Edits to a minibinder against a Bacillaceae N-acetylmuramoyl-L-alanine amidase

The target was an N-acetylmuramoyl-L-alanine amidase from Bacillaceae.

Target sequence: MKIIHMFIPENKKPKYTVNGKKVTFKMNPEYITIHETANTAKGANDLAHAKLQANGNSRQASWHLQVDEDSCYQSLPFDEAGMHAGDGTFGDGNRKSIGIEICVNSDGNFEKSVQNAAIITAQLMKQFNIPIQKVVPHKHWSGKNCPTNLLKRWQGFINSCAEERIKLDKVNAAVVEEKKEANRMYKPSNTEMINATSRVLNRLANKAVHGDEAISSEHRASLLKGELPLDDAIGLIYTALDRVLIIGDKK

Starting design, a 65-residue minibinder: MKKELEEKIKKKFKENGYNERVLSGIIEIAGDVDEDDEDDVERFKDTVSEEGYGDYVIDFLDDIF

Structure prediction before any mutation:
């Protein structure tokens, strides 16, 4: 699922006060904290919440992501602590977790928003190597009854995150398999095939015949080392055919 | 701070499920807060908010002050 950036400008960002000075904190995320916006008003979707943060939240609160049935907006970099867990300046929820707000607007689709939240949570679990046990509700840090609706079925949400996390591994395995296929080397079964390929590549590299269209001599060198990629070998076959059959290469 | 005020704060937070670490942080910020001094109460509430305890904590403090 794509994450759309709408970062809070520095002069609008809620900041911590330490020894009378306004500061922000860097973090390496260790947890993901799930919230609900608790704003049921019509139109109170993720874009509305992203704009609220970007325009300057009147409350001393900030969070990384808001998500609804259609999209996900990012308001803080993931290497920066937000003010969302209610556990104080040095609380692990504030200092070590990514805060995700699930929209509950009356004109939205809460079930789809929850499904999208599980997808985004799984993506972040993979990106930051966060185990499922460190996906926690806001209540975990402060005791607040948040996320109000999801707490009633919390294990179901956790199961959805785990299922989405497993799906990402299957997609990656498929991509790795495609990459191995694309990297296959051209390895003819006998010396005559190698010698014929070598002669073709040597002729295509002849600058006296091909001028600026001469191929690199490195293709033939790669062939002789068994390091010519199969896709390059196929492309070079068509290059040779084009010059002989279509364009009429004179040699 | 007056013992009676401290007990009110503790009771309010515990009834709403806030954990002991959060409560200890709030009590520390309160310090010797003077409940009859509006500027001191505002300093207390602002500091609670700025120290990342959340604006909904302020709703509980408004019930006390």
């Amino acid at each position: 699922m794509k994450i759309i950036h709408m970062f809070i400008p520095e002069n609008k960002k809620p900041k911590y006060t330490v020894n009378g000075k306004k500061v922000t904190f860097k973090m390496n995320p260790e947890y993901i904290t799930i919230h609900e916006t608790a704003n049921t008003a019509k139109g109170a979707n993720d874009l509305a919440h992203a704009k609220l943060q970007a325009n300057g939240n009147s409350r001393q609160a900030s969070w990384h992501l808001q998500v609804d049935e259609d999209s996900c907006y990012q308001s803080l970099p993931f290497d920066e602590a937000g003010m969302h867990a209610g556990d104080g300046t040095f609380g692990d929820g504030n200092r070590k977790s990514i805060g995700i707000e699930i929209c509950v607007n009356s004109d939205g689709n809460f079930e789809k928003s929850v499904q999208n939240a599980a997808i985004i949570t799984a993506q972040l679990m993979k990106q930051f190597n966060i185990p499922i046990q460190k996906v926690v509700p806001h209540k975990h840090w402060s005791g607040k009854n948040c996320p109000t609706n999801l707490l009633k079925r919390w294990q179901g949400f956790i199961n959805s995150c785990a299922e989405e996390r497993i799906k990402l591994d299957k997609v990656n395995a498929a991509v790795v398999e495609e990459k191995k296929e694309a990297n296959r080397m051209y390895k003819p079964s006998n010396t005559e095939m190698i010698n014929a390929t070598s002669r073709v590549l040597n002729r295509l590299a002849n600058k006296a015949v091909h001028g600026d269209e001469a191929i690199s001599s490195e293709h033939r060198a790669s062939l002789l080392k068994g390091e010519l990629p199969l896709d390059d070998a196929i492309g070079l076959i068509y290059t040779a055919l084009d010059r002989v059959l279509i364009i009429g290469d004179k040699k | 701070m007056k013992k009676e005020l401290e007990e009110k704060i503790k009771k309010k937070f515990k009834e709403n499920g806030y954990n002991e670490r959060v409560l200890s942080g709030i009590i520390e910020i309160a310090g010797d807060v003077d409940e009859d001094d509006e500027d001191d109460v505002e300093r207390f509430k602002d500091t609670v908010s700025e120290e990342g305890y959340g604006d909904y904590v302020i709703d509980f403090l408004d019930d006390i002050f």

All structures and binding effects described here came from computation, and none was measured.

The first candidate combined R21F, in the binder's second helix, with Y53F, in a loop, and scored below the starting design. The edits replaced a positive charge with an aromatic ring and removed a tyrosine hydroxyl. Neither sequence could be placed reliably on the target, so there were no contacts to explain the difference. The starting sequence remained the working design.

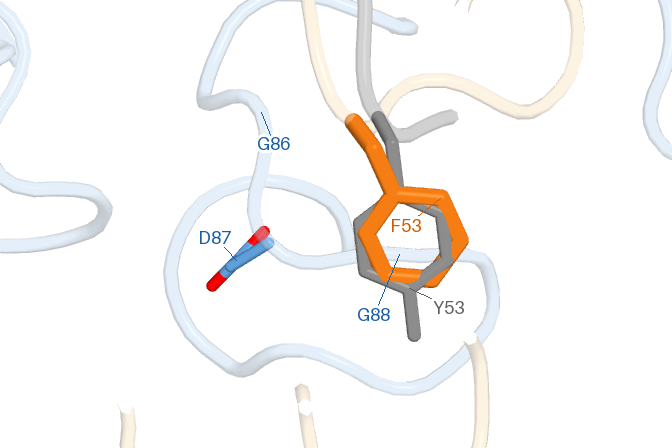
Y53F near target G86, D87 and G88, with the old side chain in gray, the new one in orange and target residues in blue. In every panel, a dashed line is a polar contact in that particular model; some don't hold up in repeat predictions, and the text doesn't count them.

The loop edits G17H and N19Y together gave a predicted loss. Both introduced rings, one in place of a flexible glycine and the other in place of a small amide. The binder's position was still uncertain, leaving the cause unresolved, and the pair was dropped.

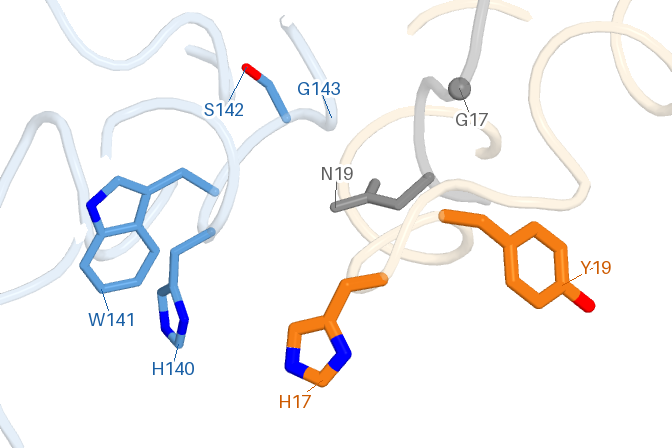
N19Y and G17H beside target H140, W141, S142 and G143.

With R21N and E51N, the candidate scored above the starting sequence and became the working design. A credible binding pose now emerged. N51, in the third helix, hydrogen-bonded through its backbone to target T89, including a bond between the two main chains, while N21 made no consistent contact. A short, neutral amide may have let position 51 approach the target loop more easily than glutamate did, although the two edits were not tested separately.

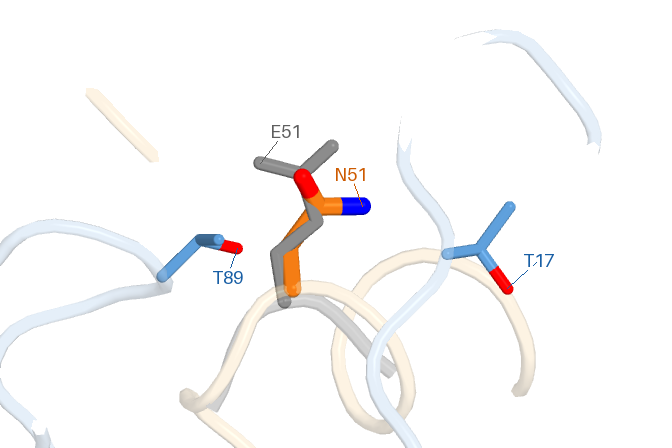
E51N with target T17 and T89.

Pairing Y18F with Y53W produced a large predicted loss. In the working design, loop residue Y18 had rested against target K144, and Y53 had lain along target G86, D87 and G88. After the edits, the binder had no dependable placement. The larger indole may have fitted poorly against that glycine-rich stretch, or the hydroxyl at position 18 may have mattered. Both tyrosines were retained.

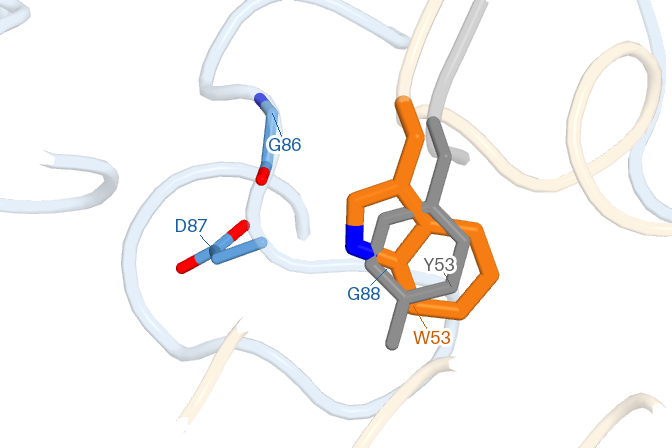
Y53W alongside target G86, D87 and G88.

N19E, made alone, brought a predicted gain and was carried forward. Loop residue N19 had hydrogen-bonded to the backbones of target W141 and S142 and leaned on S142, whereas E19 had no lasting contact. The pose shifted, however. Binder N21 now met the ring of target F90 and hydrogen-bonded to D92, and binder V22 settled against target D87. In exchange, binder Y18 left target K144, binder S49 left target Q60, and binder E50 lost its main-chain bond with target T17. The benefit therefore seemed to come from reseating the binder, with the glutamate acting indirectly.

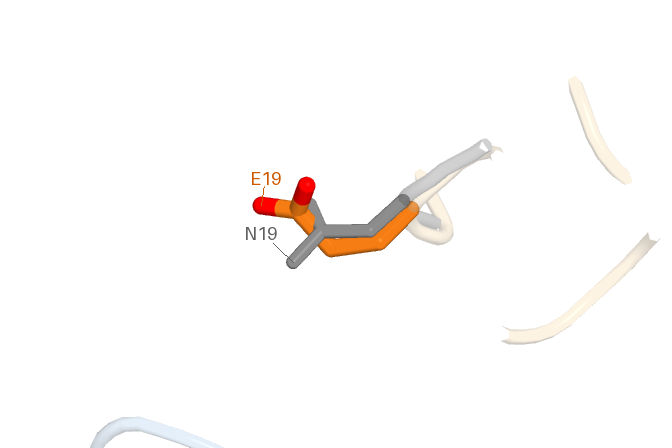
N19E, with the old binder laid onto the new pose and no target residue close enough to be drawn.

The candidate carrying N21I and N51M scored far below the working design and was discarded. N21 had been engaging target F90 and D92, while N51 had nestled against target Y16 and T17 and hydrogen-bonded to the backbones of T17 and T89. With hydrophobic residues at both positions, the pose became unreliable. Neither replacement can form an amide's side-chain hydrogen bonds, a plausible cause, though their separate effects were unknown.

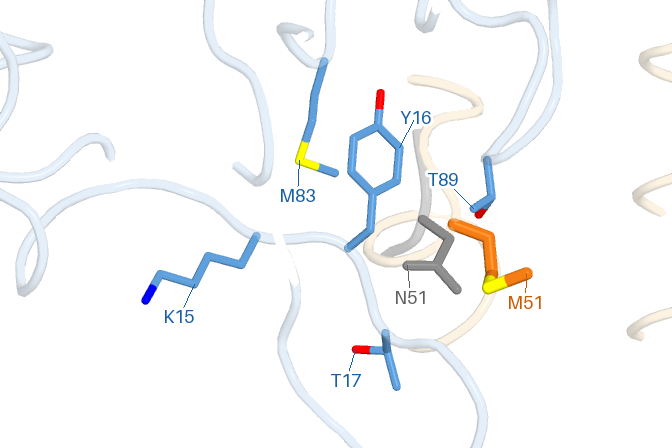
N51M among target K15, Y16, T17, M83 and T89.

G25E together with N51E led to a large predicted loss. G25, in the second helix, had only grazed target F90, and N51 had linked target T17 and T89. No trustworthy pose remained. Glutamate added bulk and negative charge at both sites, and either could have disturbed the close approach to the target. Neither edit was kept.

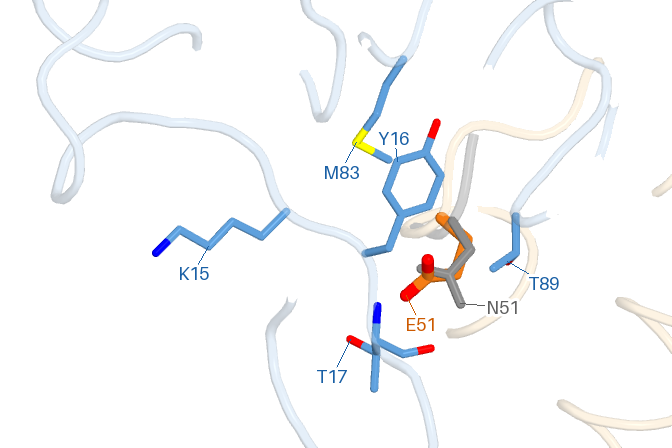
N51E near target K15, Y16, T17, M83 and T89, with the variant laid onto the earlier design's pose.

On its own, N51T scored far below the working design. The contacts of N51 with target Y16, T17 and T89 gave way to an uncertain placement, showing that an edit here was enough to unsettle the predicted interface. Threonine is also small and polar, but it branches close to the backbone and lacks the amide. The site thus appeared to need asparagine's particular shape and bonding geometry, and N51 stayed.

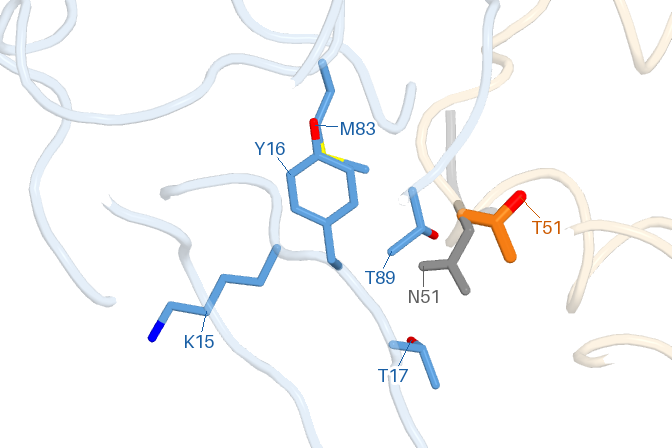
N51T among target K15, Y16, T17, M83 and T89.

The single edit G25K resulted in a large predicted loss and was set aside. Where glycine had lightly brushed target F90, lysine left the binder without a well-defined pose. Since the earlier candidate with glutamate here had also scored far lower, a shortage of room was a simpler inference than the sign of the charge. Having no side chain may let this face of the helix lie close to F90.

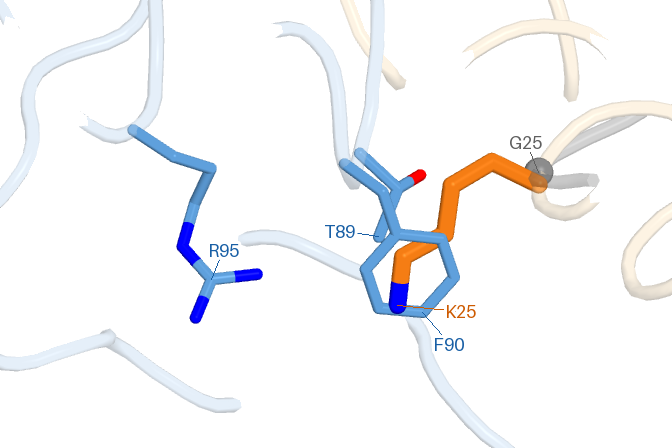
G25K near target T89, F90 and R95, with the variant laid onto the earlier design's pose.

Combining N51E with Y56F gave a candidate that scored far below the working design. Y56, in the fourth helix, had been touching target S142, and N51 had held its place by target Y16, T17 and T89. The new sequence could not be positioned with confidence. Given the earlier results at position 51, the glutamate was the likelier cause, but the missing hydroxyl at position 56 could not be excluded. Both edits were dropped.

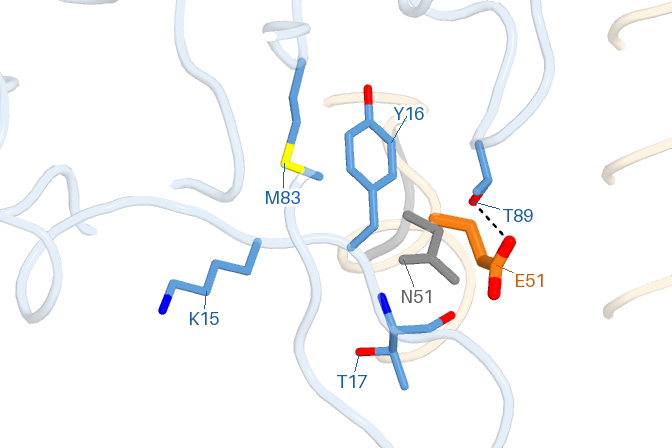
N51E among target K15, Y16, T17, M83 and T89.

A large predicted loss followed N21M and G52L, so the working design was unchanged. Loop residue G52 had formed main-chain hydrogen bonds with target D87 and G88, and its backbone also bonded to target N94. These contacts, like those of N21 with target F90 and D92, could no longer be assigned once the pose became uncertain. Glycine allows close approaches and backbone angles that are difficult for leucine, which may explain the result, though methionine's inability to donate a hydrogen bond to D92 could also have contributed.

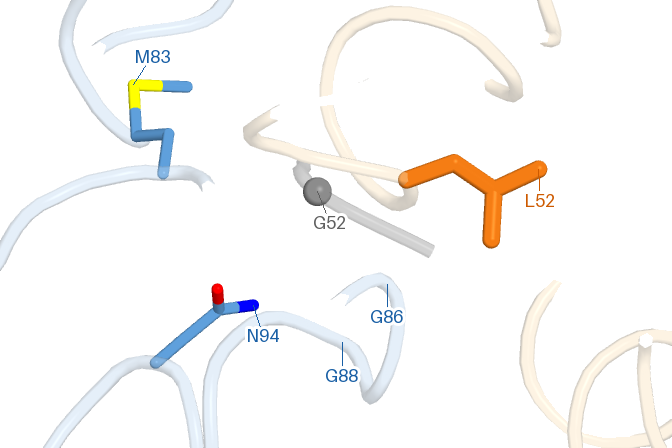
G52L with target M83, G86, G88 and N94.

Y56E and F60L, both in the fourth helix, scored above the working design and were adopted. Position 56 exchanged tyrosine's contact with target S142 for a glutamate lying against target K144. An acidic side chain should suit a neighboring lysine, although no salt bridge was identified. Binder position 60 made no persistent target contact with either residue, and its share of the gain could not be separated.

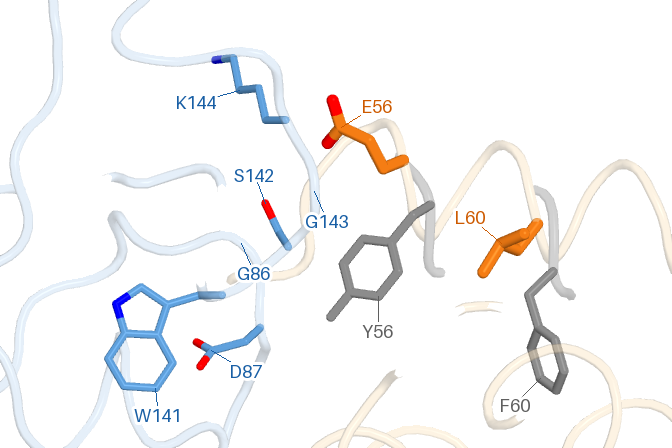
Y56E and F60L with target G86, D87, W141, S142, G143 and K144.

S24T with V57I yielded a predicted gain, and both edits entered the working design. Position 24, in the second helix, skimmed target F90 before and after. In the fourth helix, V57 had just reached target G86, and I57 lightly touched D87 as well. Each edit added a single carbon and may have filled a little space at the rim of the interface, but such faint contacts did not establish which one helped.

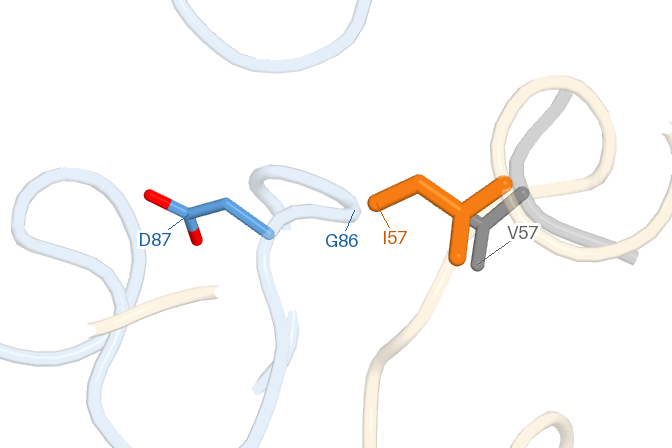
V57I beside target G86 and D87.

The candidate with N21L and N51Y scored far below the working design and was not pursued. By then N21 was hydrogen-bonding to the backbone of target F90 as well as to D92, and N51 still joined target Y16, T17 and T89. The replacements left no convincing pose. Leucine resembles asparagine in outline but cannot make its side-chain bonds, and tyrosine was probably too bulky for position 51, so either could have been responsible.

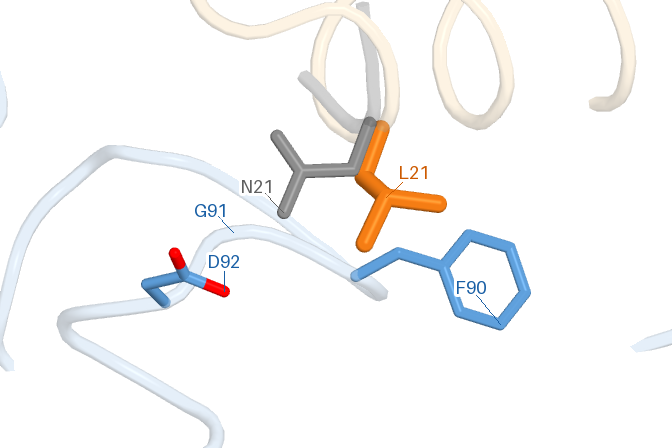
N21L near target F90, G91 and D92, with the variant laid onto the earlier design's pose.

I9L in the first helix and V48A in the third gave a predicted gain and were kept. Neither position contacted the target consistently, before or after, so the interface offered no explanation. Leucine and alanine generally favor helices more than isoleucine and valine do, and the edits may have helped through the binder's own fold.

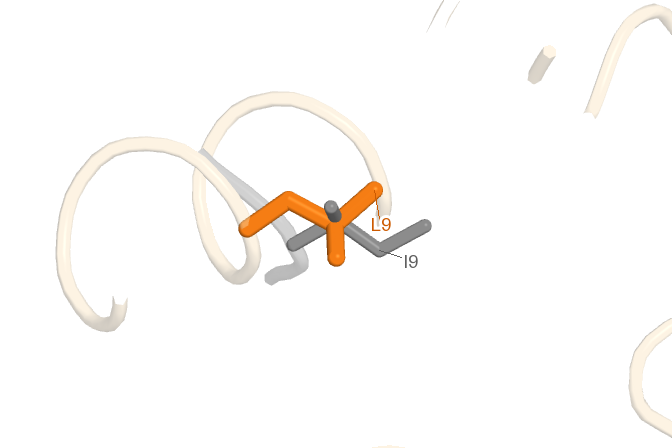
I9L, with no target residue close enough to be drawn.

V22K and T24I, both in the second helix, came with a large predicted loss and were rejected. K22 lay against target D87 as valine had, and I24 lay against target F90, as threonine by then did too. Elsewhere, binder N51 lost its contact with target Y16. This hinted at a disturbance of the region around N51, but the contacts did not fully account for so large a drop. Placing a positive charge beside D87 had not been enough to improve this candidate.

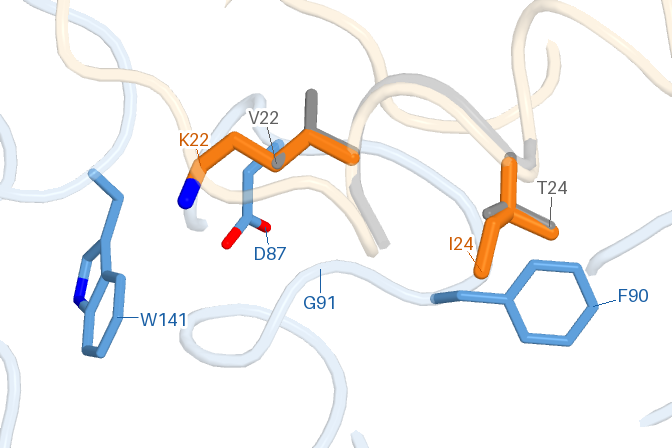
V22K and T24I with target D87, F90, G91 and W141.

The best design overall was therefore the one reached with I9L and V48A, which also carried N19E, R21N, S24T, E51N, Y56E, V57I and F60L. It scored far above the starting design and had a confidently predicted interface.

Final design: MKKELEEKLKKKFKENGYEENVLTGIIEIAGDVDEDDEDDVERFKDTASENGYGDEIIDLLDDIF

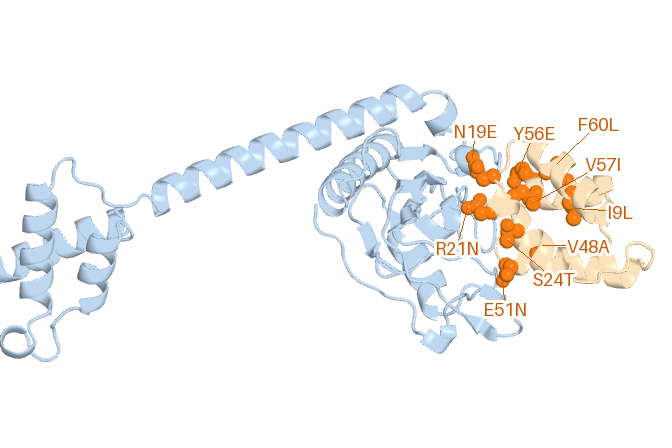
The whole final complex, with the target in pale blue, the binder in pale orange and side chains that differ from the start as orange spheres.

The predictions favored a binder that laid its own backbone along the target loop from G86 to F90. Binder N51 bonded to target T89 and the backbone of T17 while resting on Y16, and it was the position with the most evidence against substitution. Binder G52 and G54 made main-chain bonds, the first with target D87 and G88 and the second with G86, and Y53 covered D87 and G88 between them. This segment appeared to need asparagine followed by glycine, tyrosine and glycine, although G54 was never varied.

Around that core, the models favored an amide at binder position 21 for target F90 and D92, modest side chains at 22 and 24 against D87 and F90, and glycine at 25. On the target's S142 to K144 stretch, they favored binder Y18 bonding to the S142 backbone and an acidic E56 beside G143 and K144. Binder E28 and E50 added contacts with target F90 and Q60, respectively, but were untested. The predictions argued most directly against replacing N51 or putting a long side chain at 25. On the weaker evidence of paired edits, they also disfavored hydrophobic residues at 21, added bulk at 52 or 53, and the combination of lysine at 22 with isoleucine at 24.